The target is the NTP pyrophosphohydrolase MazG putative catalytic core domain-containing protein from Bacteroidota.

Target sequence: MEIKEILVRNYYATKRRGQITDKMKTLDFVLKIEEEFNELLSSTDNNSNDFDIKELADIVLVCFAMAKHNDKDLLKVMEEKMLFNEKRPD

Starting minibinder sequence: SAASLAMVERYLRALRNIVAVMAREGPTRELNSEFYRIAREFLRALDEDPGLTEEEKEEAEARLMRLASAVVRLFIEHKFLNQ

Co-folded model of the target and the binder:
């Protein structure tokens, strides 16, 4: 399954559940990212250098939803940043 | 309006109470979920209330974000400073 399909399908599934509404603003999504950050942090284990991948996935999906809700092409911007990073000295 | 500002204070009080519980007893998944649920509910209430000026909405949002920052700090402290 391609990343763009995941982004789109998750957005509409989340919207269908009522967790995203047309009334939601950028700050709503920022708060959701913060919530998931707290869960990711709680899942870490410094001794085993491990964490719960599901919490990381939640953060990524919120980022995708935020971009989609605001009609921003996050995947295109990610590609541009990757190409820039490949050309960096060091 | 006075009623609108009373609504703002009710939400902020509820959020502060959750932060206080987190500070005393430690942050948990349940407290985290409840804080952010109420925070998002508060954002909708601010957006839909016709009795708030833009300045009042912005001030309320800033107060919310300061409380959310306190929650994040409590999670950090719990993970790294409570040895």
């Amino acid at each position: 399954m391609e990343i763009k399909e995941i982004l789109v399908r998750n957005y509409y599934a989340t919207k269908r559940r009522g967790q995203i509404t047309d009334k939601m603003k950028t700050l709503d999504f920022v708060l959701k990212i913060e919530e998931e950050f707290n869960e990711l942090l709680s899942s870490t284990d410094n001794n085993s250098n491990d964490f719960d991948i599901k919490e990381l996935a939640d953060i990524v999906l919120v980022c995708f939803a935020m971009a989609k809700h605001n009609d921003k092409d996050l995947l295109k911007v990610m590609e541009e940043k990757m190409l820039f990073n490949e050309k960096r000295p060091d | 309006s006075a009623a609108s500002l009373a609504m703002v204070e009710r939400y902020l009080r509820a959020l502060r109470n959750i932060v206080a519980v987190m500070a005393r007893e430690g942050p948990t998944r349940e407290l985290n979920s409840e804080f952010y649920r109420i925070a998002r509910e508060f954002l909708r209430a601010l957006d839909e209330d016709p009795g708030l000026t833009e300045e009042e909405k912005e001030e309320a949002e800033a107060r919310l974000m300061r409380l959310a920052s306190a929650v994040v700090r409590l999670f950090i402290e719990h993970k790294f400073l409570n040895q």

All structures and binding outcomes described here were computed, and none was measured.

## Variant 1

By the model's reckoning, the K79S/F80Y variant was a weaker binder than the starting design, which remained the baseline. On binder helix 3, K79 had lain against target L41 and S42 and hydrogen-bonded to their backbone and that of T44. The short serine kept only a hydrogen bond to target T44. Y80 also gave up the phenylalanine's contact with target L41, and new contacts between binder Q83 and target N46 apparently did not compensate.

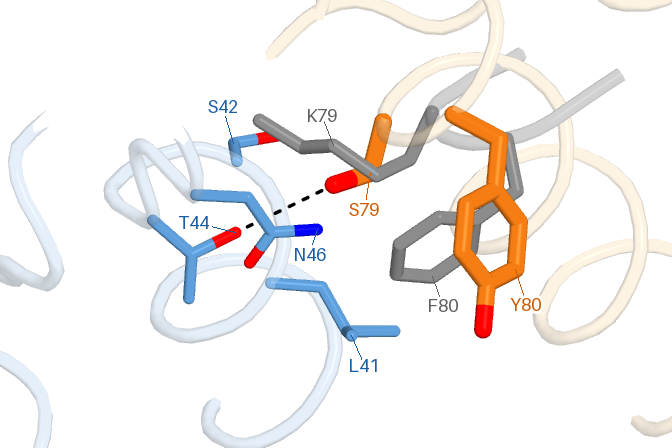
Binder changes K79S and F80Y, with old side chains in gray, new ones in orange, and target L41, S42, T44 and N46 in blue. In every panel, a dashed line is a polar contact in that particular model; some don't hold up in repeat predictions, and the text doesn't count them.

## Variant 2

With Y36M and R40Y, both on helix 2, the binder was expected to bind far less tightly. Binder Y36 had rested on target L31, E34 and E35 and hydrogen-bonded to E34, while binder R40 had formed a salt bridge with target E35. The variant could not be placed reliably, perhaps because methionine has neither tyrosine's flat ring nor its hydroxyl.

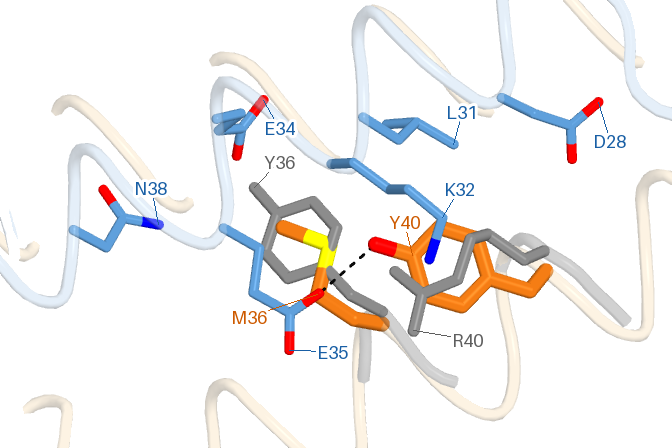
Y36M and R40Y beside target L31, K32, E34 and E35.

## Variant 3

S33R with A68S brought a predicted gain in affinity and became the baseline. Binder position 33 only grazed target E35, before and after. On helix 3, however, serine made a hydrogen bond to target E34, which alanine had scarcely reached. A small hydroxyl meeting a carboxylate is the likelier explanation, although neither change was tried alone.

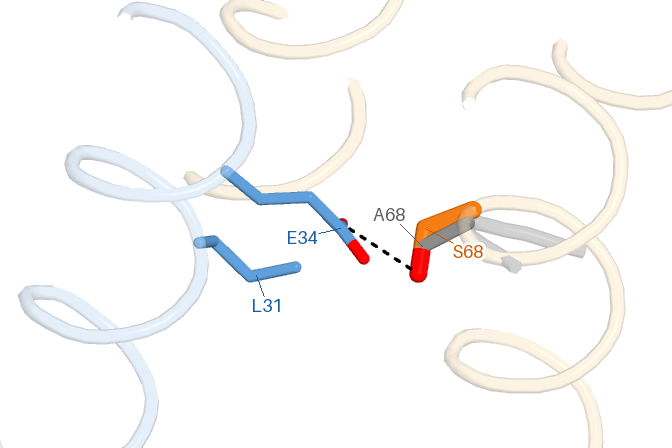
A68S beside target L31 and E34.

## Variant 4

The model rated the M22A/E58A variant about as good a binder as the baseline, and it was not adopted. Neither binder position, on helices 1 and 3 respectively, engaged the target consistently before or after. Elsewhere, binder D47 stopped packing against target K25, and binder V72 against target E34, at no evident cost.

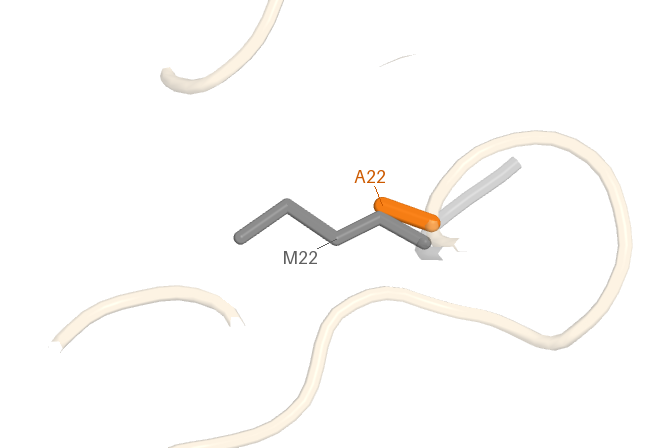
M22A, with no target residue near enough to draw.

## Variant 5

With R29P, Y36N, F75L and F80P, binding was expected to be much weaker, and no trustworthy complex emerged. Binder R29 had formed salt bridges with target E39 and E55, and the three replaced rings had covered target residues including L31, N38 and L41. Proline can also distort helices, so the loss had several plausible causes.

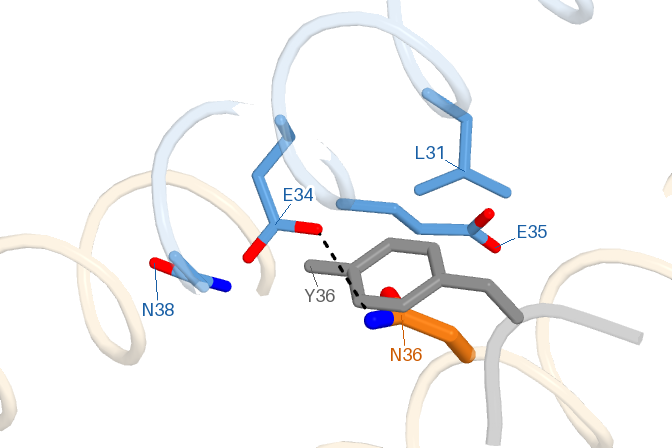
Y36N beside target L31, E34, E35 and N38.

## Variant 6

N32F, R44T, M65L and V72T together gave a large predicted loss of affinity and left the binder's placement uncertain. On helix 2, N32 had hydrogen-bonded to target N38, E39 and the E35 backbone, which a phenylalanine side chain cannot do. That made N32F a suspect, but binder M65 had also contacted target L27 and L31, and binder V72 had met target E34 and F37.

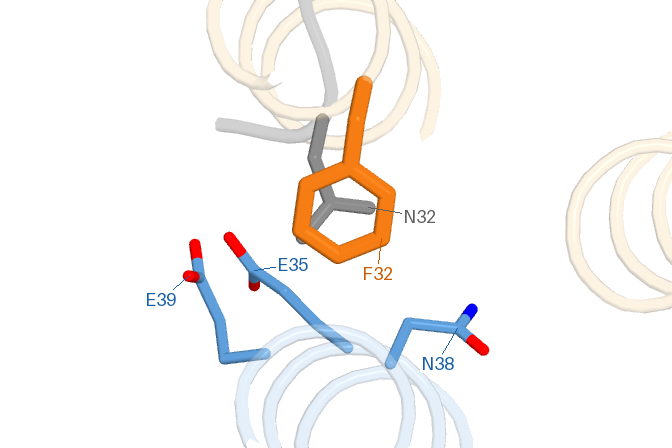
N32F beside target E35, N38 and E39.

## Variant 7

By the model's reckoning, the V72L/K79N variant bound more weakly than the baseline. Leucine still met target F37 but no longer E34. Asparagine hydrogen-bonded to the backbone of target L41, yet lost lysine's packing and its bonds to target S42 and T44. As with K79S, shortening this side chain may have cost more than contacts gained elsewhere could repay.

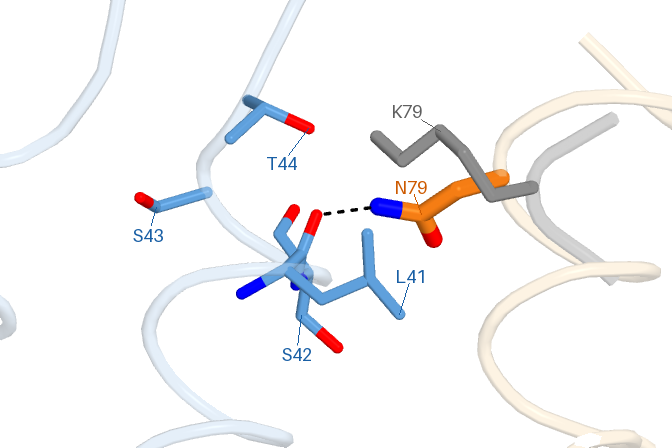
K79N beside target L41, S42, S43 and T44.

## Variant 8

With N32H and V72H, the binder was expected to hold far less tightly. Both histidines hydrogen-bonded to target N38, but binder position 32 lost its bonds to target E39 and the E35 backbone. Binder R29, one helical turn away, also lost its salt bridges to target E39 and E55. The bulkier rings may have disrupted a closely fitted polar network.

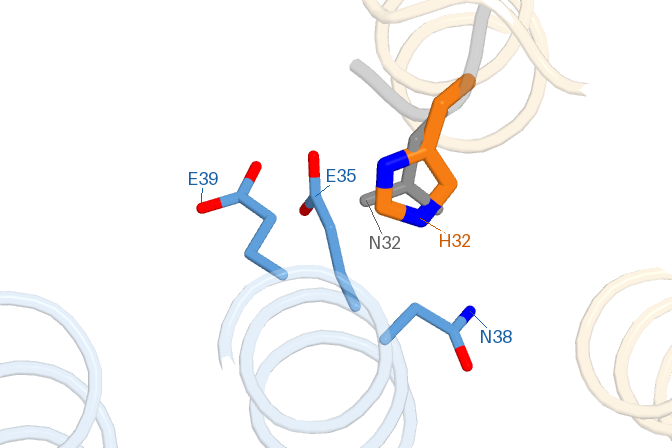
N32H beside target E35, N38 and E39.

## Variant 9

E48D with A70E left predicted affinity about level, so the baseline stood. Binder D48, on helix 2, formed a salt bridge with target K23, which the baseline's glutamate had only brushed, and binder R44 gained one with target D28. Binder position 70 had no lasting contact either way. Salt bridges often add little when water already solvates the charges well, which may have applied here.

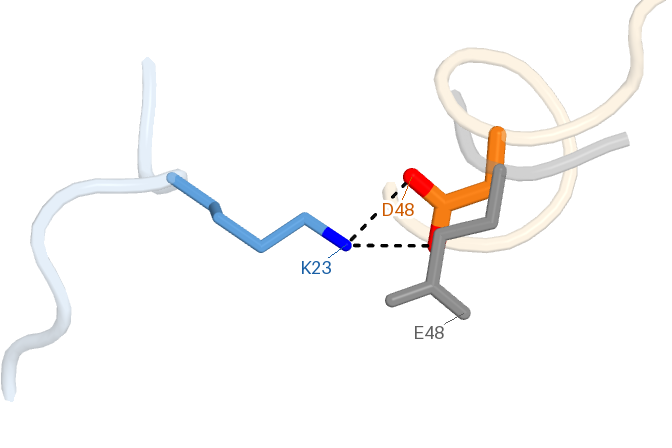
E48D beside target K23.

## Variant 10

The model judged the Y36E/Q83E variant a far weaker binder than the baseline and found no dependable placement for it. Binder Q83, in the terminal loop, had made no stable contact, which pointed toward position 36. Glutamate there removed the ring that lay on target L31 and would have put negative charge beside target E34 and E35.

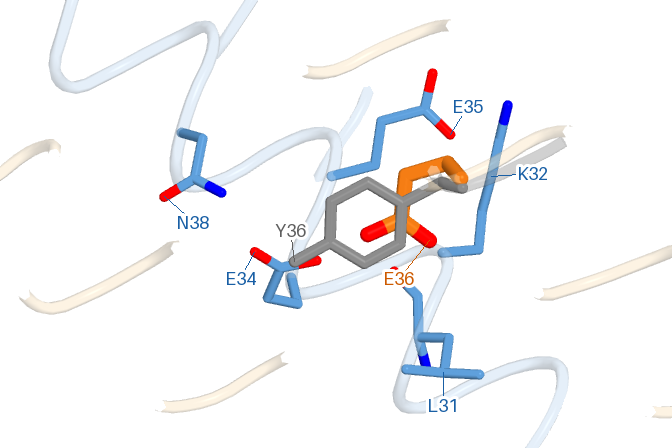
Y36E beside target L31, K32, E34 and E35.

## Variant 11

With R29Y and L43F, much looser binding was expected. Binder Y29 lay against target E39 and S42 but, being uncharged, could not replace arginine's salt bridges. Farther along helix 2, F43 kept contact with target L27 and D28 while trading L31 for K25. Helix 3 also lost some packing, so both charge and fit may have suffered.

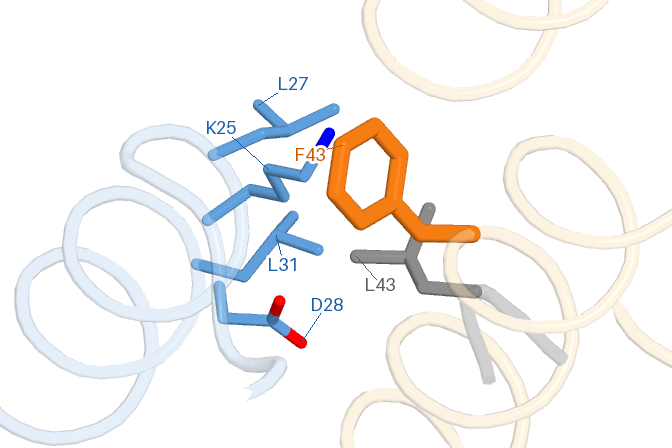
L43F beside target K25, L27, D28 and L31.

## Variant 12

R44W with K79W produced a predicted loss of affinity. Binder position 44 had no persistent contact with either side chain. Binder W79 still touched target L41 but lacked lysine's hydrogen bonds to target S42 and T44, and binder F80 came off target L41. Bulk seemed a poor substitute for a flexible chain with a hydrogen-bonding tip.

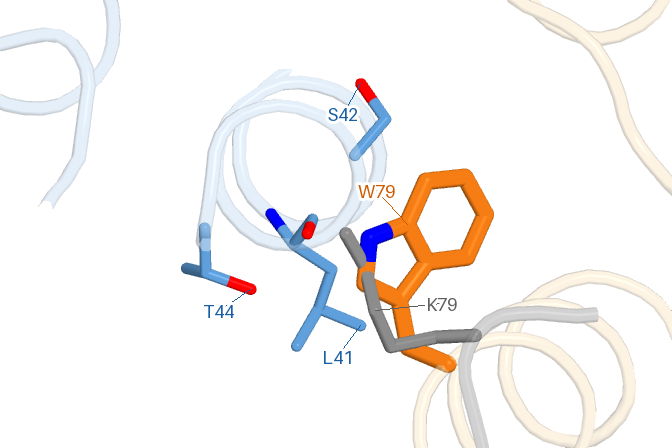
K79W beside target L41, S42 and T44.

## Variant 13

In the model's estimate, the A39Y/F80H variant was a much weaker binder than the baseline. On helix 2, Y39 settled against target L31, but binder Y36 lost its own contact there, suggesting competition for one surface. Binder H80 no longer engaged target L41, and packing against target K25 and D28 also thinned. Either change could have been responsible.

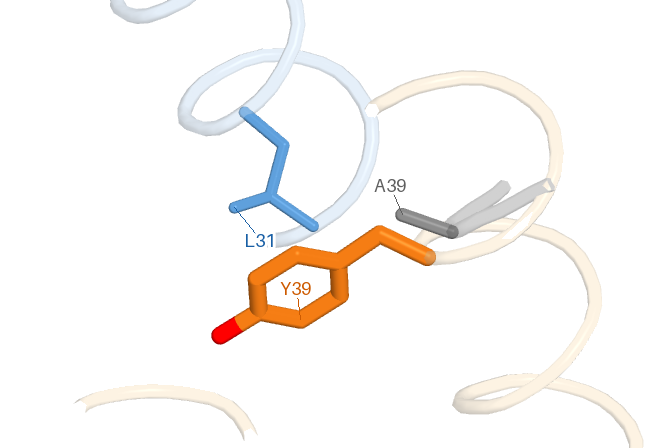
A39Y beside target L31.

## Variant 14

With N17R, R40A, E61Q and V72T, the binder was expected to bind more tightly, and all four changes entered the baseline. Threonine, shaped like valine but bearing a hydroxyl, stayed against target F37 and exchanged packing on target E34 for a hydrogen bond to N38. R40A gave up a salt bridge to target E35 but removed a positive charge near target K32.

Binder R44 now paired with target D28 and hydrogen-bonded to the backbone of target K23. Binder Q61 retained contact with target L27, and binder R17, on helix 1, had no regular partner. Reduced repulsion and new hydrogen bonds may both have helped, but no change was isolated. V72T had also appeared in variant 6, a reminder that a combination's result need not apply to each member.

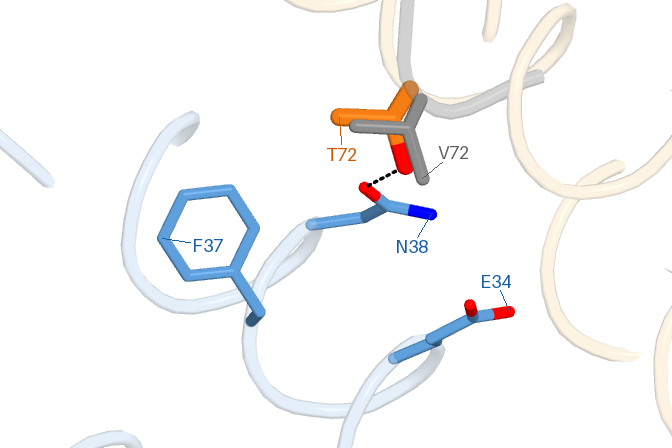
V72T beside target E34, F37 and N38.

## Variant 15

R29E, R44K, L64S and K79F led to a steep predicted drop in affinity from the new baseline. Binder E29 faced target E39 and E55 with like charge, probably turning attraction into repulsion. Binder K44 lost arginine's links to target K23 and D28, and binder S64 lost a faint contact with target L31. Binder F79 lay on target L41 and S42 without lysine's backbone hydrogen bonds.

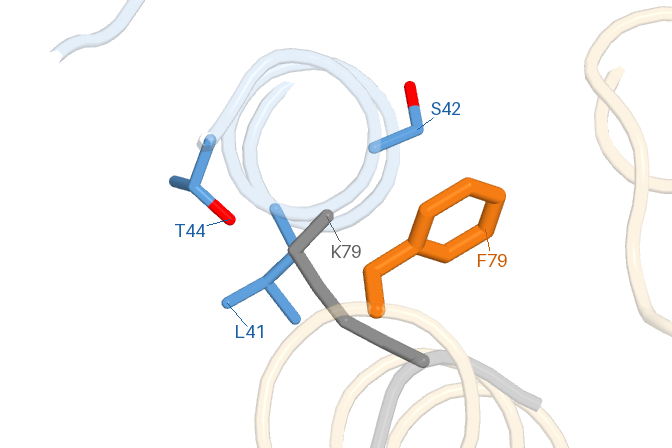
K79F beside target L41, S42 and T44.

## Variant 16

By the model's reckoning, the L43F/R44M/D47V/F75N variant bound far more weakly than the baseline, with no reliable bound arrangement. Binder R44 and D47 had formed salt bridges with target D28 and K25 respectively, which nonpolar replacements cannot make. Altering binder L43, against target L27 and L31, and binder F75, against target N38 and S42, may have compounded the damage.

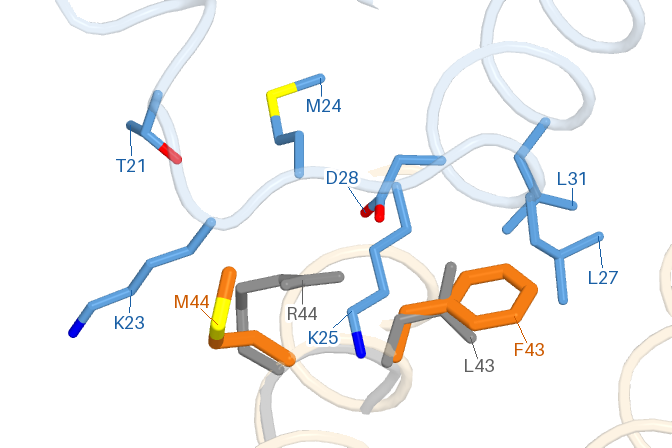
L43F and R44M, with the variant laid onto the baseline's pose, near target K23, K25, L27, D28 and L31.

## Variant 17

With Y36E and L64F, the binder was expected to bind much less tightly, and its position on the target was unresolved. Binder L64 had only skimmed target L31, though a larger residue there could have disturbed packing. Losing the tyrosine and adding an acid beside target E34 and E35 seemed the likelier cause, as in variant 10.

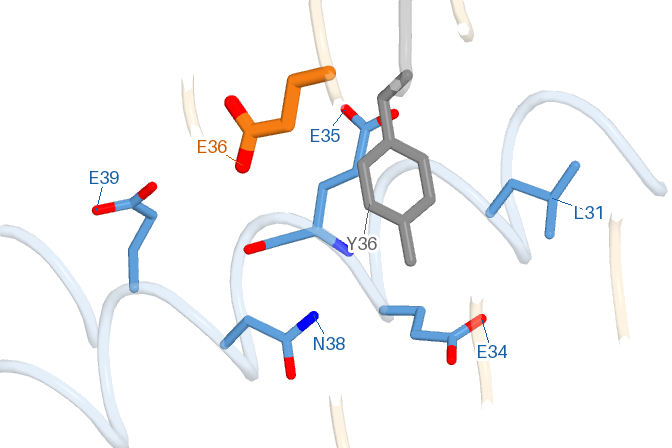
Y36E beside target L31, E34, E35, N38 and E39.

## Variant 18

R29S, R44K, E48W and F75Y lowered predicted affinity. Binder S29 offered target E39 a hydrogen bond in place of arginine's salt bridges. Binder K44 again lacked a steady partner, and binder W48 could not preserve the salt bridge to target K23. Binder Y75 maintained the packing against target N38 and S42, so the lost charge pairs were the more plausible cause.

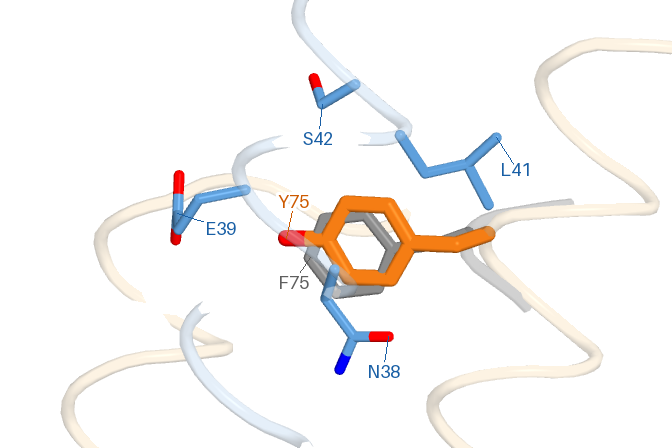
F75Y beside target N38, E39, L41 and S42.

## Variant 19

The model rated the N32D/A40L variant a far weaker binder than the baseline. Aspartate kept the hydrogen bond to target N38 but lacked asparagine's donor group, lost the other bonds and brought negative charge close to target E35 and E39. This probably outweighed leucine's new packing against target D28, L31 and K32. Binder K79 also slipped off target L41.

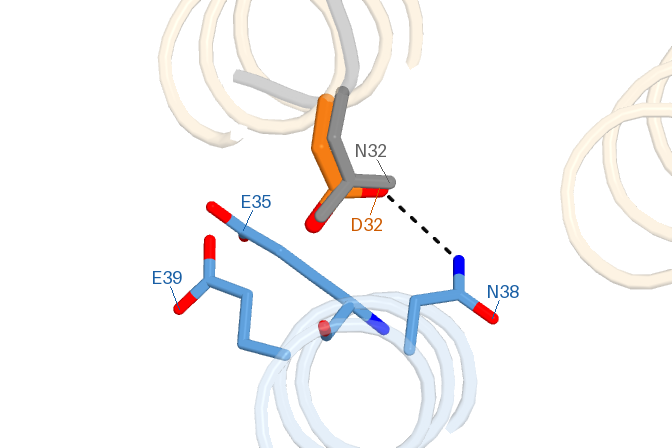
N32D beside target E35, N38 and E39.

## The final design

Variant 14 was the best design overall, carrying N17R, S33R, R40A, E61Q, A68S and V72T. It was predicted to bind far better than the starting design, and its interface was modelled with confidence.

Final sequence: SAASLAMVERYLRALRRIVAVMAREGPTRELNREFYRIAAEFLRALDEDPGLTEEEKEEAQARLMRLSSAVTRLFIEHKFLNQ

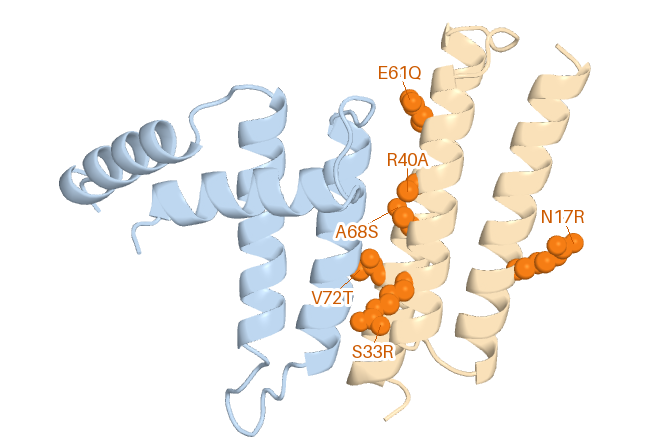
The whole final complex, with the target in pale blue, the binder in pale orange and side chains that differ from the start as orange spheres.

## What this target wants

The predictions favored a binder whose helices 2 and 3 covered target L27, L31, F37 and L41 while matching the surrounding charges. Facing the target's glutamates, helix 2 did best with positively charged R29, a compact neutral amide at N32 and a hydroxyl-bearing ring at Y36. Every variant that replaced Y36 lacked a reliable placement, although each carried other changes. Farther along, binder L43 supplied aliphatic packing, and binder R44, D47 and E48 complemented target D28, K25 and K23 respectively.

On helix 3, the predictions favored small hydroxyl side chains at 68 and 72 to bond with target E34 and N38, nonpolar packing from binder M65, F75, I76 and F80, and a long lysine at 79 to reach the backbone of target S42 and T44. They disfavored designs with acids at binder positions 29, 32 or 36, added rings at 32, 39 or 43, or replacements for binder K79 or F80. Extra contacts were generally a poor trade when established hydrogen bonds and charge pairs were lost.